Designing a minibinder for the YEATS domain of TFIID subunit 14b

The binder covers an exposed strand edge and the neighbouring sheet face and loops of the YEATS domain of Arabidopsis thaliana transcription initiation factor TFIID subunit 14b. None of these binders has been made or tested, and every structure and outcome is computed.

Target sequence: KLKDIEISVPIVYGNVAFWLGKKASEYQSHKWAVYVRGATNEDISVVVKKVVFQLHSSFNSPTRVIEEPPFEVSESGWGEFEIAMTLHFHSDVCDKPLSLYHHLKLYPEDESGPLTMKKPVVVESYDEIVFPDPSESFLARVQNH

Starting binder sequence: QNNPQQGVWLRRGITFEWDFELDDEELEEEHEEGVIEAEAEQGGELNDDQAIDVLIEVLIAIVIRKAAAKIAAAVKKIRQ

In the starting model, the binder's strand from Trp9 to Trp18 pairs through backbone hydrogen bonds with the target between Val130 and Val122. The binder's second helix lies across target Val16, Phe18, Leu20 and Tyr35, while acidic binder residues meet the target's loop lysines. All mutations are in the binder, and each candidate is built from and compared with the best design so far.

What do Arg11Tyr and Ala67Gln do to complex formation? It is predicted to be disfavoured, so the starting design stays. Binder Arg11 forms salt bridges with target Glu6 and Glu128 and a hydrogen bond to target Ser8. Neutral tyrosine keeps the backbone pairing but loses these links, which may outweigh the new hydrogen bond from binder Gln67 to target Glu124. The binder also shifts on the target, making the cause harder to assign.

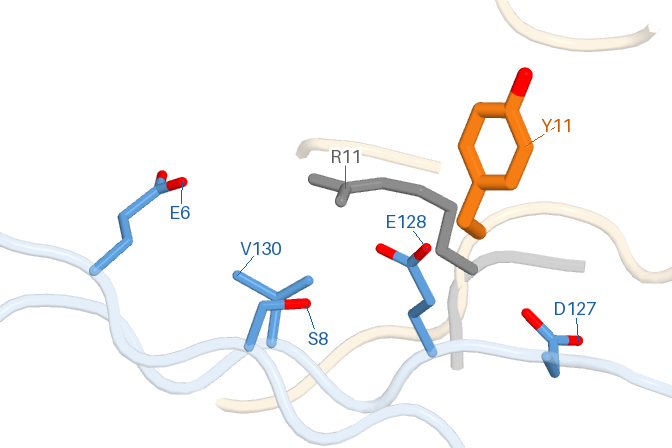
Arg11Tyr beside target Glu6, Ser8 and Glu128, with the old side chain gray, the new one orange and target residues blue. Here and below, any dashes link polar atoms that lie close in one sampled model; the discussion ignores those that don't recur across predictions.

Do Gln6Trp and Gly13Lys reduce the binder's affinity? Yes, predicted affinity decreases, and neither is kept. Binder Trp6 gains contact with target Pro132 and Asp133. Binder Lys13 rests against target Ser125 but lacks the backbone hydrogen bonds that glycine makes to target Tyr126 and Asp127. Disturbed strand pairing is a plausible cost, although the salt bridge from binder Asp19 to target Lys119 also disappears.

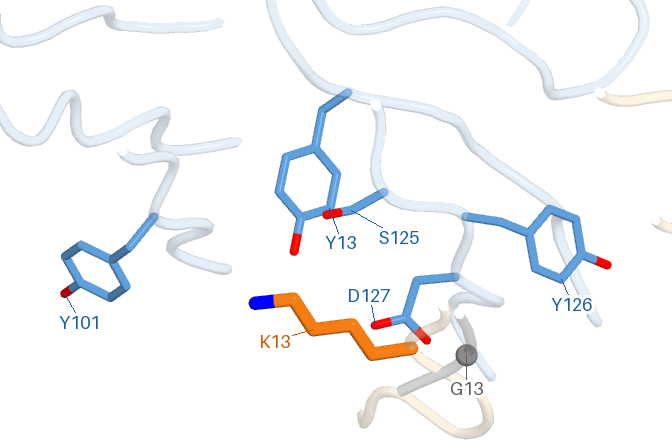
Gly13Lys beside target Ser125, Tyr126 and Asp127.

How is the thermodynamic favourability of binding affected by Phe20Ile, Asp53Glu and Leu59Ile? It is predicted to rise greatly, making this the best design so far. Binder loop position 20 still only grazes the target, and helix position 59 still lies against target Phe18 and Met117. Binder Glu53 gives up the salt bridge to target Lys23, which binder Asp49 takes over, and binder Ile56 gains contact with target Phe18. The helix may sit more comfortably, but these modest exchanges do not explain so large a gain.

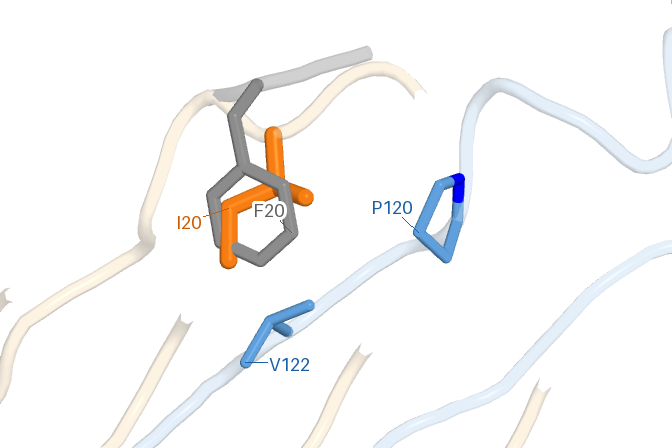
Phe20Ile beside target Pro120 and Val122.

What outcome would you predict for complex formation with Leu10Trp, Ile14Trp and Trp18Val? It is predicted to be strongly disfavoured, and the candidate is dropped. Binder Leu10 touches target Leu98, Leu100 and Asp127, whereas tryptophan there keeps only Leu98, and nearby binder Val8 loses target Phe89 and Leu98. Binder Val18 cannot supply tryptophan's ring hydrogen bond to target Glu124 and no longer touches that residue. Binder Trp14 adds contact with target Tyr126, but poorer fit at both ends of the strand probably matters more.

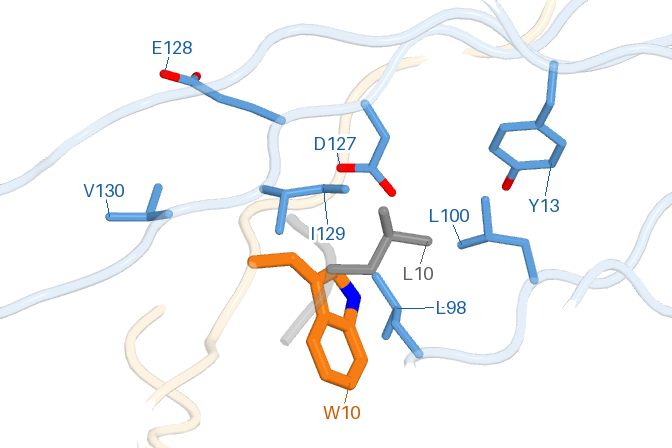
Leu10Trp beside target Leu98, Leu100, Asp127 and Ile129.

Is affinity reduced by Thr15Asn, Glu21Asp and Asp24Gln? No, predicted affinity seems steady, and the best design so far stands. Binder Asn15 preserves threonine's hydrogen bond to target Ser125. Binder Asp21 gains a salt bridge to target Lys119, while binder Gln24 trades one with target Lys118 for a hydrogen bond. These polar exchanges may roughly cancel.

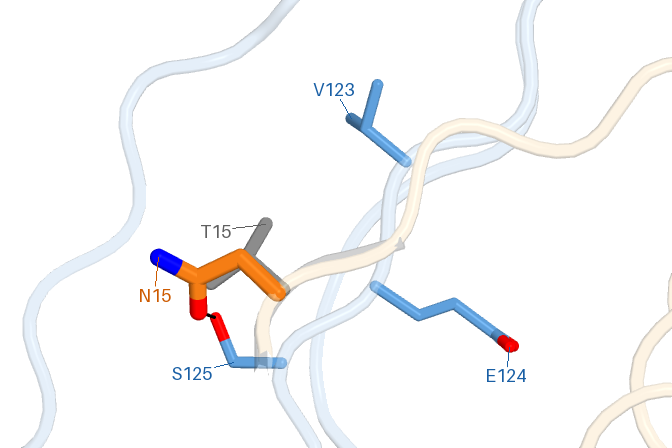
Thr15Asn beside target Val123, Glu124 and Ser125.

How does the favourability of binding respond to Gly13Arg, Glu17Thr and Ile56Gln? It is computed to stay about level, so the candidate is set aside. Binder Arg13 adds a hydrogen bond to target Tyr13, while binder Thr17 keeps target Val123 but loses target Lys105. Binder Gln56 touches target Phe18, Leu20 and Lys31 as isoleucine does, suggesting that this site accepts a polar tip on a hydrocarbon stem.

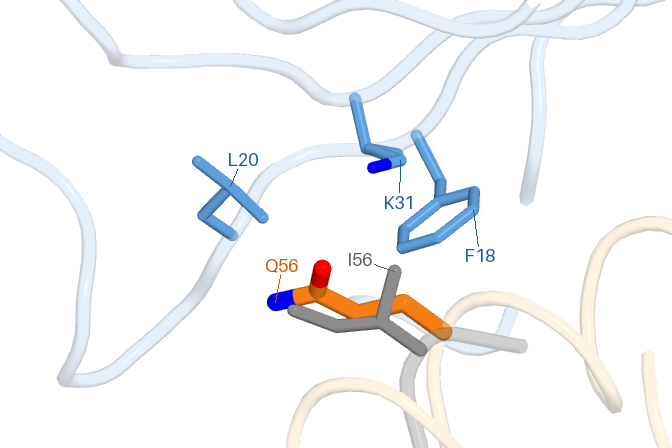
Ile56Gln beside target Phe18, Leu20 and Lys31.

What happens to complex formation with Gly13Arg, Ile14Ala and Ile52Phe? It is predicted to be slightly favoured, and all three are carried forward. Here binder Arg13 forms a salt bridge with target Glu128 and pairs with the backbone of target Tyr126. Binder Ala14 keeps its own backbone pairing, which needs no large side chain. On the helix, binder Phe52 extends beyond isoleucine's contact with target Lys23 to reach target Leu20 and Met117. Either the charge pairing or the broader nonpolar contact could supply the small gain.

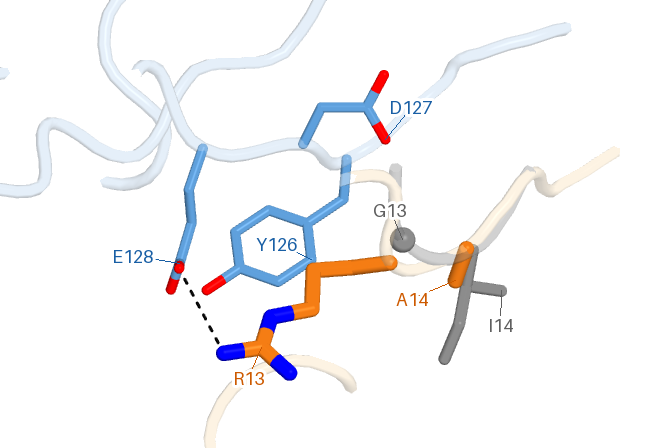
Gly13Arg and Ile14Ala beside target Tyr126, Asp127 and Glu128.

Do Gly7Phe, Trp9Phe and Ile56Val lower affinity? No, modelled affinity is about the same, and none is kept. Binder Phe7, like glycine, only brushes the target. Binder Phe9 retains its pairing and packing with target Val130 and adds target Pro132, while the shorter binder Val56 loses target Leu20. Small changes in packing may offset each other.

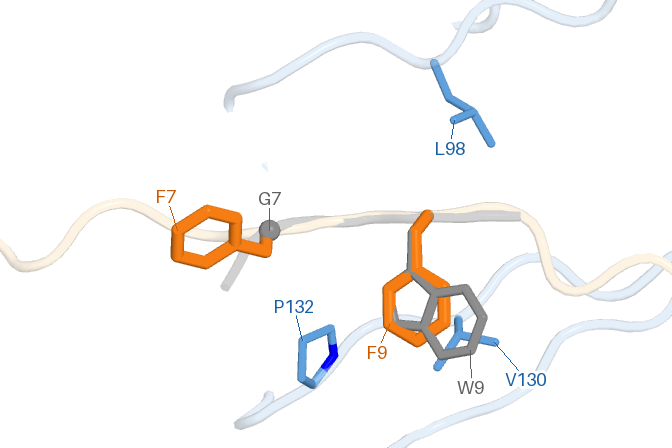
Trp9Phe and Gly7Phe beside target Leu98, Val130 and Pro132.

How do Val8Ile, Trp9Tyr and Glu17Thr affect the thermodynamics of binding? Binding is predicted to be essentially unaffected, so these are left behind. Binder Ile8 stays against target Phe89, Cys94 and Phe131 but loses target Leu98. Binder Tyr9 adds a hydrogen bond to target Glu6, and binder Thr17 again gives up target Lys105. The conservative swaps at positions 8 and 9 appear to fill much the same roles.

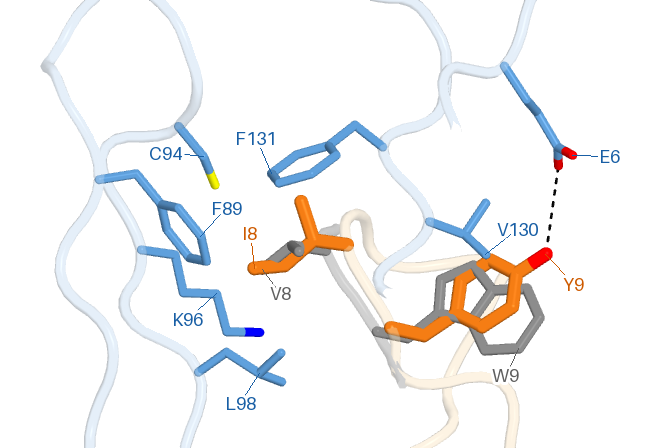
Val8Ile and Trp9Tyr beside target Glu6, Phe89, Leu98 and Val130.

What is the expected effect of Trp9Phe, Asp49Glu and Phe52Lys on complex formation? It is predicted to be disfavoured, and the candidate is rejected. Binder Lys52 loses the ring's packing against target Leu20, Lys23 and Met117, and binder Glu49 fails to keep aspartate's salt bridge to Lys23. A positive charge is probably ill suited to a nonpolar patch bordered by lysine. Since Trp9Phe also appears in a neutral candidate, the helix mutations are the likelier cause.

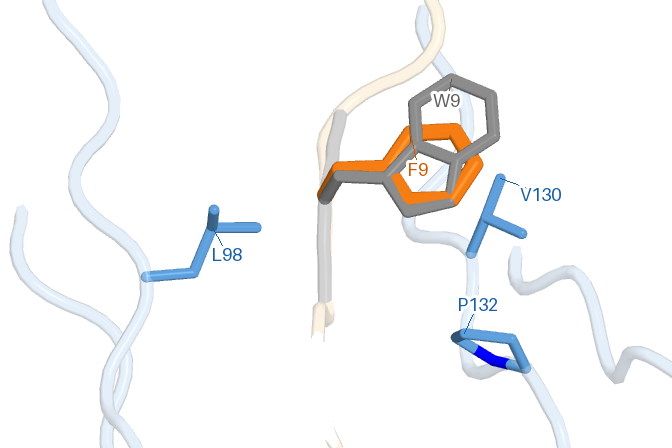
Trp9Phe beside target Leu98, Val130 and Pro132.

Does affinity fall with Phe16Arg and Asp48Trp? Yes, it is predicted to decrease, so neither is retained. Binder Arg16 keeps the backbone pairing with target Glu124 but gains no salt bridge, and binder Trp48 adds packing against target Lys23. Elsewhere, binder Val75 loses target Tyr126. Removing an aromatic ring might unsettle the packing between strand and helix, but the contacts give no clear explanation.

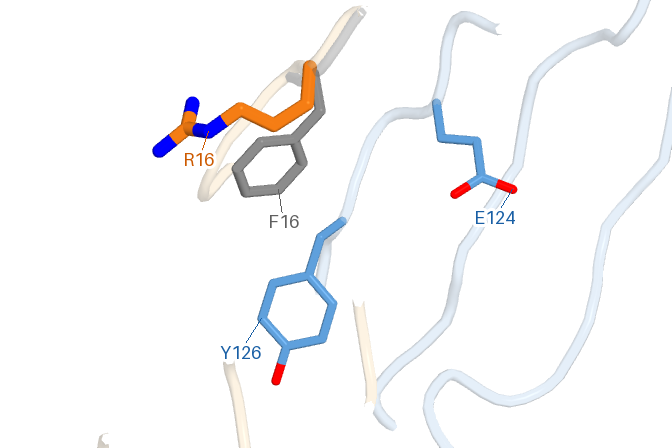
Phe16Arg beside target Glu124 and Tyr126.

How is the favourability of binding affected by Asp48Glu and Ile71Ala? It is predicted to go up, giving a new best design so far. Binder Asp48 hardly reaches the target, whereas the longer glutamate forms a salt bridge with target Lys22. Binder Ala71 gives up isoleucine's packing against target Val12, while binder Ala14 and Phe16 gain contact with target Tyr126. The smaller residue may let its neighbours settle closer, although its effect cannot be separated from that of the salt bridge.

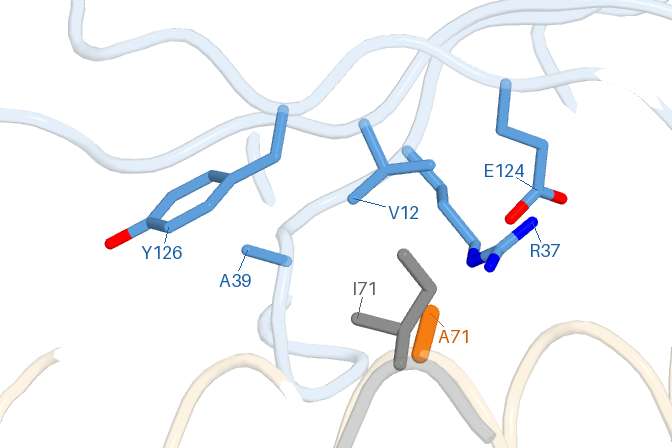
Ile71Ala beside target Val12, Arg37, Ala39 and Tyr126.

What do you predict for complex formation with Gln5Glu, Arg12Pro and Ile56Gln? It is predicted to be about unchanged, and the mutations are not adopted. Binder position 5 has no lasting target contact in either form, and binder Gln56 again preserves isoleucine's contacts. The salt bridges from binder Arg12 to target Asp127 and from binder Glu48 to target Lys22 both vanish, which suggests that neither is essential.

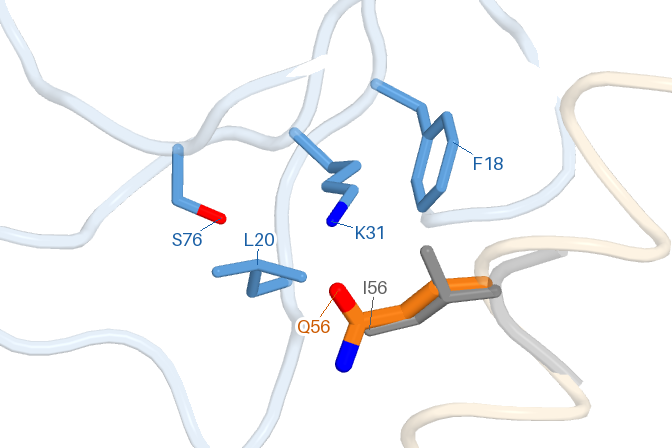
Ile56Gln beside target Phe18, Leu20, Lys31 and Ser76.

Do Arg12Pro and Leu22Val weaken affinity? No, computed affinity seems steady, and the best design so far remains. Proline again removes the salt bridge to target Asp127. Binder Val22 keeps leucine's backbone hydrogen bond and packing with target Lys118, so this loop contact may depend little on side chain length.

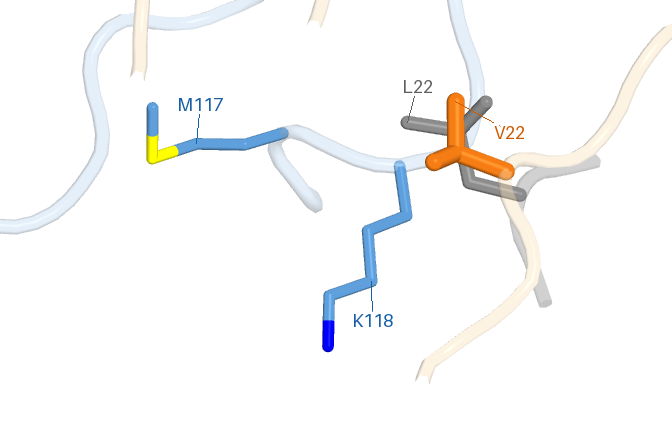
Leu22Val beside target Met117 and Lys118.

The best design overall carries Gly13Arg, Ile14Ala, Phe20Ile, Asp48Glu, Ile52Phe, Asp53Glu, Leu59Ile and Ile71Ala. It is predicted to bind far better than the starting design, and its interface is modelled with confidence.

Final binder sequence: QNNPQQGVWLRRRATFEWDIELDDEELEEEHEEGVIEAEAEQGGELNEDQAFEVLIEVIIAIVIRKAAAKAAAAVKKIRQ

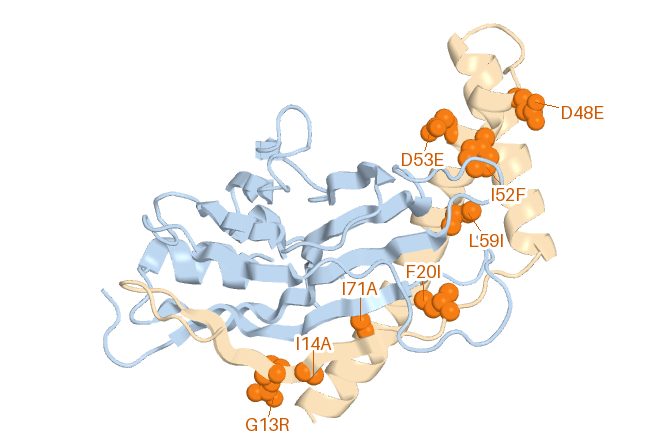
The whole final complex, with the target pale blue, the binder pale orange and side chains that differ from the start as orange spheres.

The predictions favour a binder strand that stays paired along target Val122 to Val130. Binder positions 8 and 10 suit aliphatic side chains for the nonpolar patch around target Leu98, and arginines at 11 and 13 suit the acidic region around target Glu128. Alanine suffices at binder position 14, with phenylalanine at 16 and tryptophan at 18 against target Glu124.

On the binder's second helix, the favoured pattern is an aromatic ring at 52, aliphatic residues at 59, 60, 63 and 64 over the sheet around target Val16 and Phe18, and a small residue at 71. Acidic binder residues at 19, 24, 48 and 49 complement the target's loop lysines. The largest predicted gain comes with binder Ile20, Glu53 and Ile59 together, while positions 9, 12 and 56 appear tolerant.

Because the mutations come in groups, these preferences remain inferences. The predictions argue against removing the binder's positive charge at 11, disturbing its backbone pairing at 13, combining bulk at 10 and 14 with a small residue at 18, or replacing its rings at 16 and 52 with positive charges.